Interviewer: What surface does this minibinder cover?

Designer: It covers a helix and neighboring strands and loops on the putative Nudix hydrolase YfcD from Lactobacillaceae. All structures and binding outcomes here are computed predictions, not measurements.

Interviewer: The target sequence is: MPADQLHEAWDVYDRQLRVVGRQLRANPVTPGHYHLVVNAFVFNRQGQVLLQQRSLDKLNFPGYWDTSAGGAVKAGETIEAAMARELREELGLAVPITAADNYRLMPHSHWISAWFAVTTDWTVSDFTPQLEELQRVAYFSLPAAQQQLTQIGFDNYHLELQQAWAHLQLGVAQS

The 71-residue starting binder is: MTKIERLERRGADLEEFIETALKLISAIDSTSDGEQAAALITLLVSFIQTYIQYLNSLDSDDSDERDEQKQ

Here is the predicted structure of the unmutated complex.
């Protein structure tokens, strides 16, 4: 964790996503309480998913392929606002984010990941990667994306990717 | 994560899997477009295969630790 982020605060939540406090990021989260993280999978119309390649300067998992965008929720920020901000900051992608785009909440020991799925007509050259966080982006077929995400070692990312695509397909069928 | 919390997470994952699979089956049954139906069937099969892969992956504690390090 960068030293200048140790003094930043974030909201702390219960399992039902009710705010129960605010604390410095450097402090341990009390068992039964959680901070929030957002993650997105961005798809094109052909069903390919955008992945980001982490910067070589990242302390953890340098150069690995990761979800389209993600990060911690800031104090006072909703998960929708956080997701929109991360997409804009990391990718240059300005897309409206609503509660309907949040297809899954995944609890961990002391954080909850909120997963979002959206589509775009953008090609790779339309994105503006934030070079402090990532070096580039690319679209992958779903099987190729599964292979890349296995390399970063998160077992649940495979399920989250398939749930994201199912969510988008079911939204089209129902609307 | 405690034993009870892990069991509750597994139950929620199964419930969400079943719910999504049933929605996909319902969408397949209700569509008259053969190309759309074929795409949804392919998605359903892939979705089931992914869930089976997830079940075969038994190291959830290791997974949480790696994800936390990424954050």
């Amino acid at each position: 964790m960068p030293a200048d982020q140790l003094h930043e605060a974030w909201d702390v939540y219960d399992r039902q996503l009710r705010v129960v406090g605010r604390q410095l990021r450097a402090n341990p989260v009390t068992p039964g309480h959680y901070h929030l993280v957002v993650n997105a999978f961005v798809f094109n119309r052909q069903g390919q998913v955008l992945l980001q390649q982490r910067s070589l300067d990242k302390l953890n998992f340098p150069g690995y392929w990761d979800t389209s965008a993600g990060g911690a929720v800031k104090a006072g920020e909703t998960i929708e606002a956080a997701m929109a901000r991360e997409l804009r900051e990391e990718l240059g992608l300005a897309v409206p984010i609503t509660a309907a785009d949040n297809y899954r909440l995944m609890p961990h020991s002391h954080w909850i990941s909120a997963w979002f799925a959206v589509t775009t007509d953008w090609t790779v050259s339309d994105f503006t990667p934030q070079l402090e966080e990532l070096q580039r982006v690319a679209y992958f077929s779903l099987p190729a994306a599964q292979q890349q995400l296995t390399q970063i070692g998160f077992d649940n990312y495979h399920l989250e990717l398939q749930q994201a695509w199912a969510h988008l397909q079911l939204g089209v069928a129902q609307s | 994560m405690t034993k009870i919390e892990r069991l509750e997470r597994r139950g929620a994952d199964l419930e969400e899997f079943i719910e999504t699979a049933l929605k996909l089956i319902s969408a397949i049954d209700s569509t008259s477009d053969g190309e759309q139906a074929a795409a949804l069937i392919t998605l359903l099969v892939s979705f089931i295969q992914t869930y089976i892969q997830y079940l075969n992956s038994l190291d959830s504690d290791d997974s949480d630790e790696r994800d936390e390090q990424k954050q």

What happens with Asp13Glu, Glu16Tyr and Ala27Phe together in its first helix?

Designer: Predicted binding is far weaker, so the start remains the working design. Binder Asp13 and Glu16 originally form salt bridges with target Arg104, while Ala27 grazes target Leu170 and Ala173. Disrupted charge pairing may contribute, but the mutant cannot be placed reliably, and no swap can be singled out.

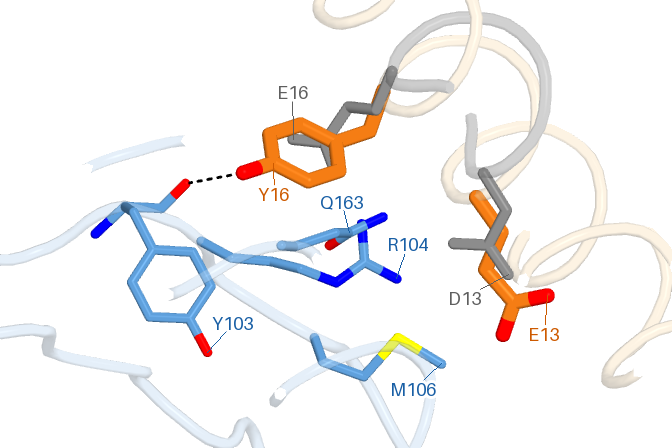
Glu16Tyr and Asp13Glu near target Arg104, with old side chains gray, new ones orange and target residues blue. These views use one predicted model apiece and draw its polar contacts as dashes; only those that persist from model to model count as bonds in the text.

Interviewer: And Asp67Glu, in the third helix?

Designer: Predicted affinity is higher, and the swap is kept. Both side chains rest against target Trp111 and Phe154, but glutamate also hydrogen-bonds to target Tyr157. Its extra reach probably helps, although that bond does not persist in later models.

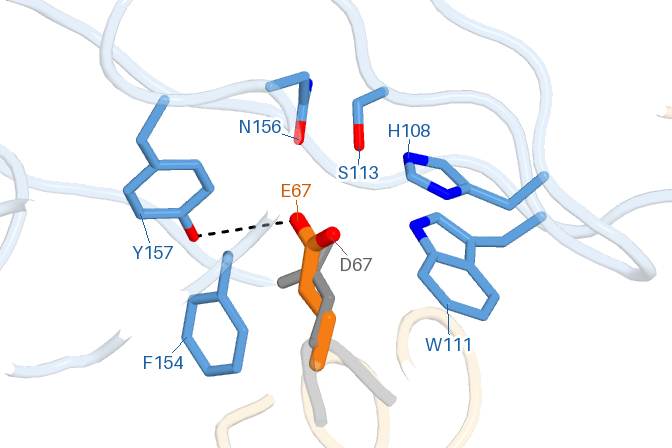
Asp67Glu beside target Trp111, Phe154 and Tyr157.

Interviewer: What about Lys70Tyr, near that helix's end?

Designer: It brings a predicted loss, so lysine stays. Lysine lies along target Phe61 and Phe154, forming a salt bridge with target Asp66 and a hydrogen bond with Tyr157. Tyrosine still touches both phenylalanines and hydrogen-bonds to Asp66, but gives up the charge pair and the Tyr157 bond, which likely explains the cost.

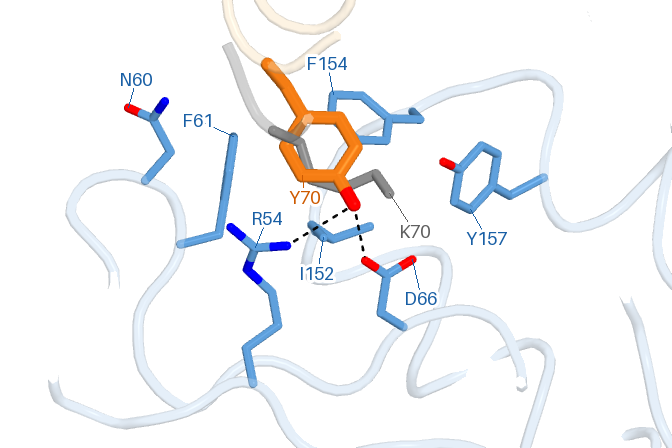
Lys70Tyr among target Phe61, Asp66, Phe154 and Tyr157.

Interviewer: How do Asp13Asn, Leu43Ala and Thr50Gly fare together?

Designer: They give a large predicted gain, making this mutant the working design. Binder Asn13 trades the salt bridge with target Arg104 for a hydrogen bond and adds contact with target Leu159. In the second helix, Ala43 keeps target Gln169 but releases Trp165 and Ala166, while Gly50 only skims target His158 and Gln162, where threonine rested. Smaller side chains may let the helix settle better, since binder Leu40, Phe47 and Gln53 gain contacts, but the credit belongs to the combination.

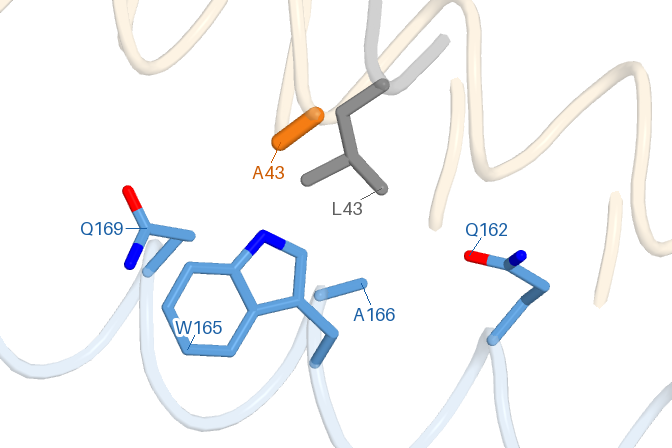
Leu43Ala facing target Trp165, Ala166 and Gln169.

Interviewer: What does Thr20Ser do in the first helix?

Designer: Predicted affinity is much lower, and threonine stays. Either residue hydrogen-bonds to target Gln163. Binder Glu16 loses its packing against target Arg104, but that also happens in harmless mutants, so the contacts leave this drop unexplained.

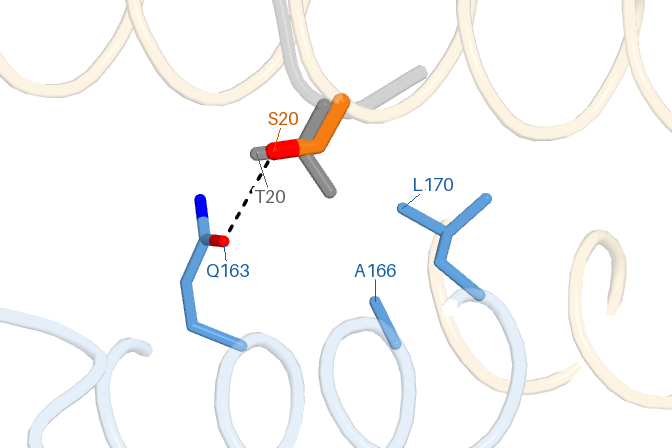
Thr20Ser near target Gln163.

Interviewer: And Lys23Gln, one turn along?

Designer: Predicted binding is about the same, and the swap is not carried forward. Both side chains lean on target Leu170, suggesting that the positive charge is dispensable.

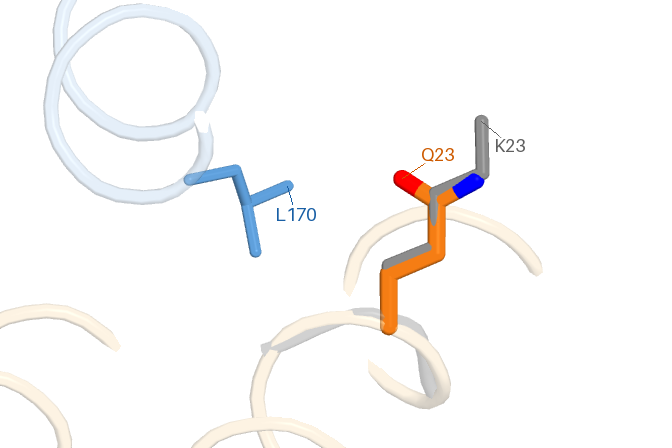
Lys23Gln beside target Leu170.

Interviewer: What about Tyr51Ala, in the second helix?

Designer: Predicted affinity holds steady, leaving the working design unchanged. The ring's contact with target Leu159 disappears, while binder Tyr54 picks up target Asn156. The lost contact seems either minor or compensated.

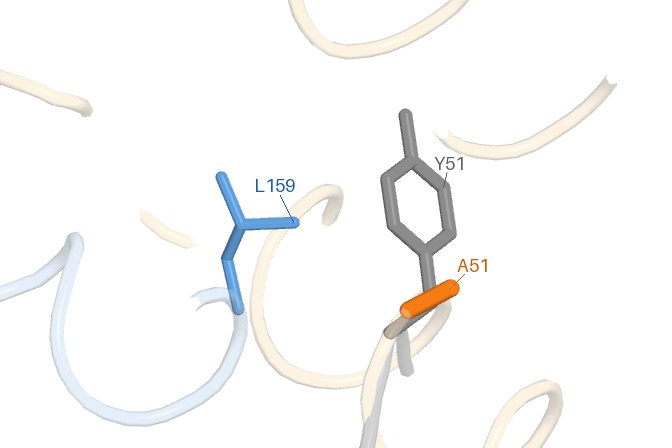
Tyr51Ala near target Leu159.

Interviewer: And Leu58Gly, farther down that helix?

Designer: There is little predicted change, so leucine remains. Glycine gives up most of the contact with target Asp155, but the backbone of binder Ser60 gains a hydrogen bond to that residue, perhaps offsetting the loss.

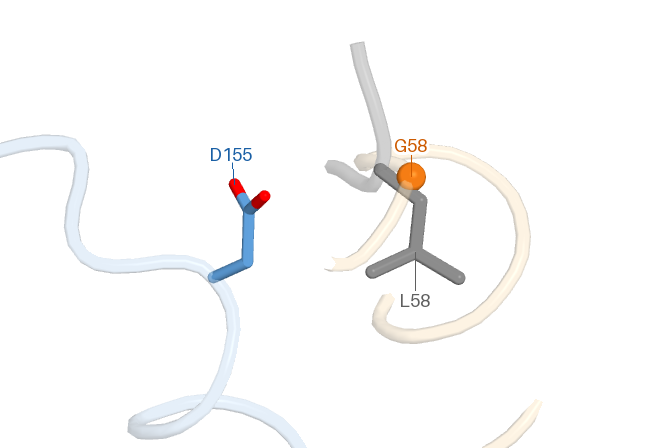
Leu58Gly near target Asp155.

Interviewer: What comes of Glu68Arg, in the third helix?

Designer: Predicted binding is essentially unchanged, and glutamate stays. Both long side chains lie against target His110 and Trp111, so this spot appears indifferent to the sign of the charge.

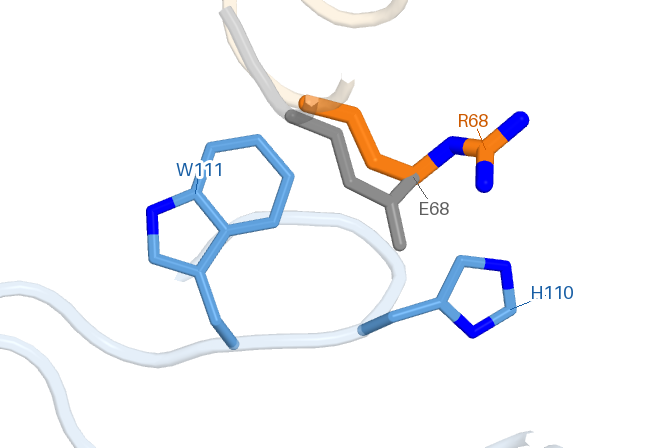
Glu68Arg beside target His110 and Trp111.

Interviewer: How about Lys23Glu, Phe47Arg and Glu68Met together?

Designer: This mutant is expected to be a far weaker binder and is dropped. The original residues touch target Leu170, the patch around Gln162, and His110 with Trp111, respectively. No dependable arrangement emerges for the mutant. Burying arginine's charge against the target helix could be costly, but the swaps cannot be separated.

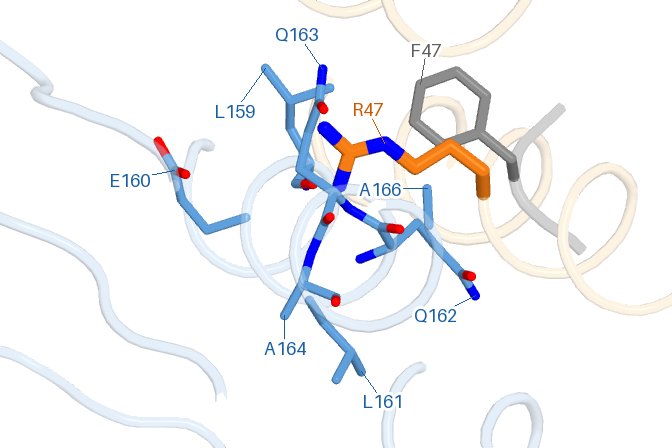
Phe47Arg, overlaid on the earlier design's pose, near target Gln162, Gln163 and Ala166.

Interviewer: And Leu40Gln, in the second helix?

Designer: It is predicted to impair binding, so leucine stays. Leucine covers target Gln169 and Ala173, whereas glutamine finds no lasting partner. This end of the target helix seems to suit a nonpolar side chain.

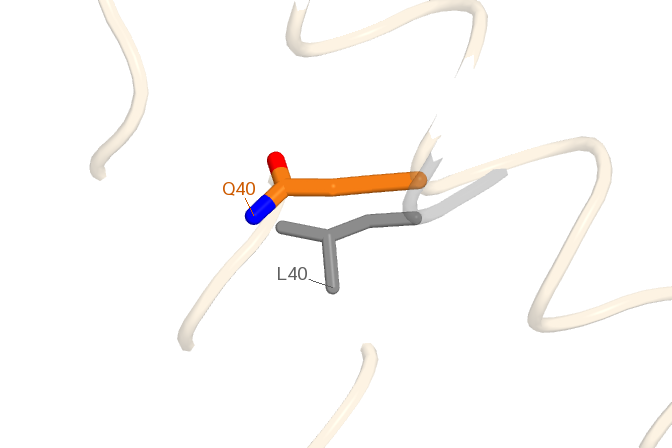
Leu40Gln, with the old binder overlaid on the new pose and no target residue close enough to draw.

Interviewer: What happens with Lys23Met, Tyr54Lys and Glu67Ile?

Designer: The predicted loss is large, and none is kept. Binder Met23 retains target Leu170, and Ile67 retains target Trp111 and Phe154. Binder Lys54 replaces a ring lying on target Asp155 and Leu159, forming salt bridges with target Asp155 and Glu160 but approaching the positive Arg104. Binder Asn13 also loses its contacts. Repulsion may contribute, though no swap is isolated.

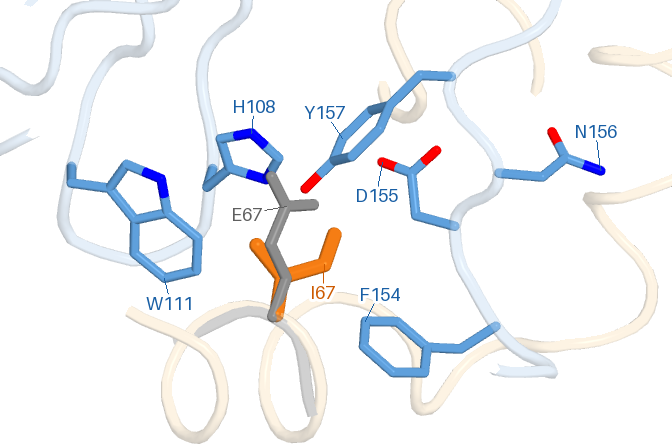
Glu67Ile among target Trp111, Phe154 and Asp155.

Interviewer: And Lys23Tyr alone?

Designer: Predicted binding is much weaker, so lysine remains. Lysine rests on target Leu170, while the mutant's placement is too uncertain to assign contacts. Since glutamine is tolerated, the bulky, rigid ring is a likelier problem than the missing charge.

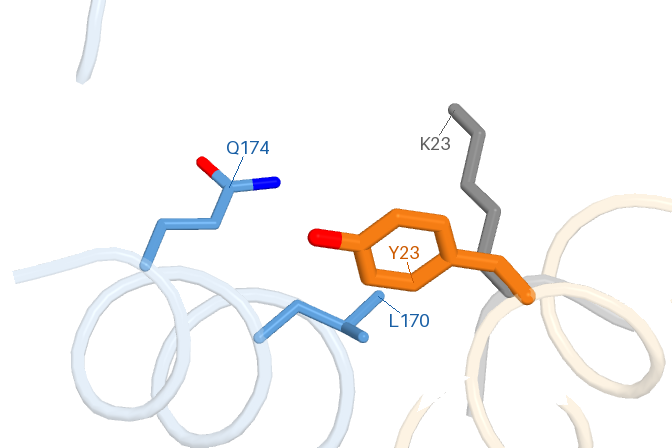
Lys23Tyr, overlaid on the earlier design's pose, near target Leu170 and Gln174.

Interviewer: What does Gly50Ala do in the second helix?

Designer: Predicted affinity is lower, and glycine stays. Alanine sits against target His158, Leu159 and Gln162, making more contact than glycine, yet binder Asn13, Phe47 and Ser57 each lose a contact. Even a methyl group may shift how the helices meet.

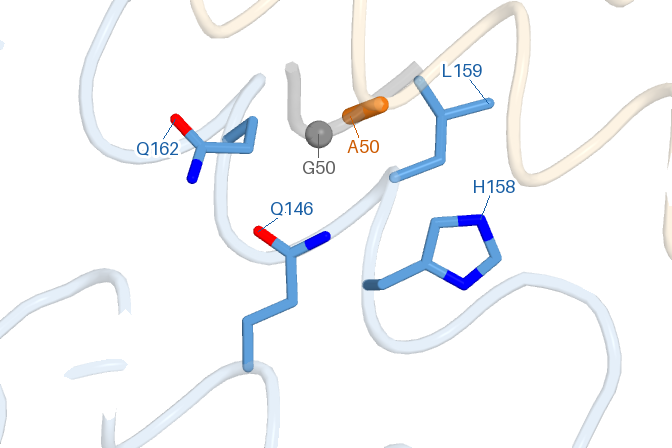
Gly50Ala facing target His158, Leu159 and Gln162.

Interviewer: And Leu24Ile, in the first helix?

Designer: That mutant is expected to be a weaker binder and is set aside. Both isomers touch target Leu170, but contacts slip elsewhere, including binder Leu40 against target Ala173. Branching nearer the backbone may disturb the fit.

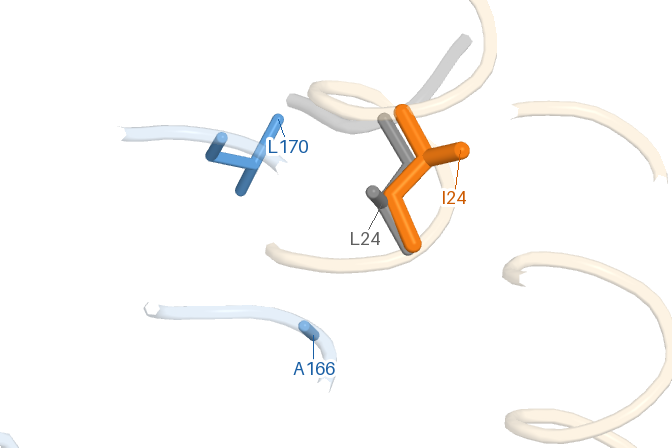
Leu24Ile near target Ala166 and Leu170.

Interviewer: What about Phe47Leu, in the second helix?

Designer: It is predicted to improve binding and joins the working design. Leucine keeps the contacts with target Gln162 and Gln163 while releasing Ala166, and binder Asp64 gains a hydrogen bond to target Ser109. A smaller nonpolar group may fit more comfortably between the helices.

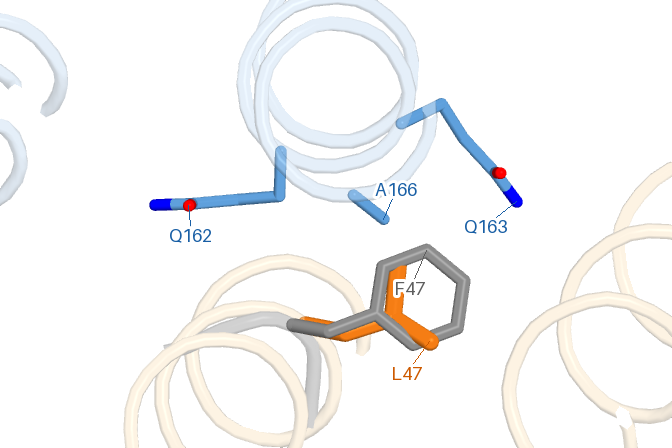
Phe47Leu facing target Gln162, Gln163 and Ala166.

Interviewer: And Glu5Leu, early in the first helix?

Designer: Predicted affinity hardly moves, so glutamate stays. Leucine settles against target Ser109, which glutamate only brushes, but a small polar loop residue probably offers little hydrophobic surface to bury.

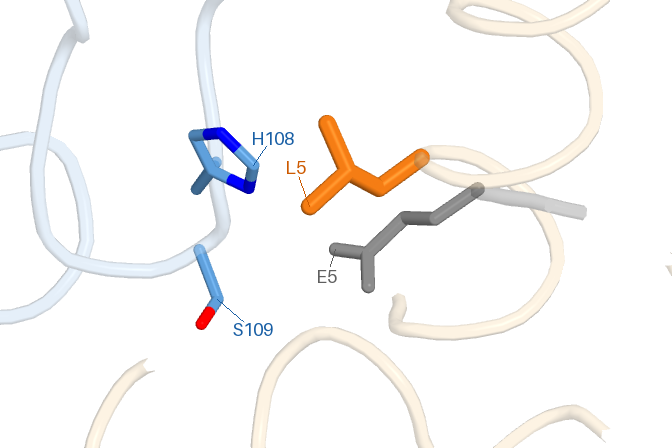
Glu5Leu near target His108 and Ser109.

Interviewer: Which design comes out best overall?

Designer: The one carrying Asp13Asn, Leu43Ala, Phe47Leu, Thr50Gly and Asp67Glu. Its interface is modeled with confidence, and its predicted binding is far stronger than the start's.

Its sequence is: MTKIERLERRGANLEEFIETALKLISAIDSTSDGEQAAALITALVSLIQGYIQYLNSLDSDDSDEREEQKQ

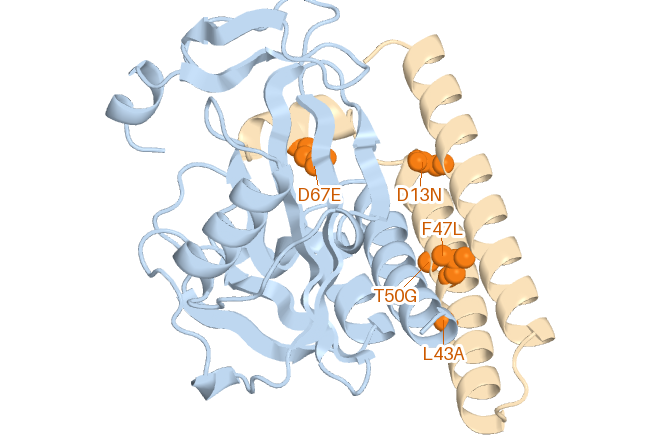
The final complex, with the target pale blue, the binder pale orange and side chains that differ from the start as orange spheres.

Interviewer: So what does this target want from a binder?

Designer: Along the target helix, the predictions favor a close fit with modest bulk: leucines at binder positions 24, 40 and 47, glycine at 50, threonine at 20 bonding to target Gln163, and flexible lysine or glutamine at 23. Binder Asn13 and Ala43 are favored as part of a combination. In the third helix, the predictions favor Glu67 against target Trp111 and Phe154, and Lys70 pairing with target Asp66. Binder positions 5, 51, 58 and 68 each tolerate the single swap tried.

They argue against tyrosine at 23 or 70, polar glutamine at 40 and added bulk at 50. Even conservative swaps, such as serine at 20 or isoleucine at 24, can weaken predicted binding while their own contacts look intact.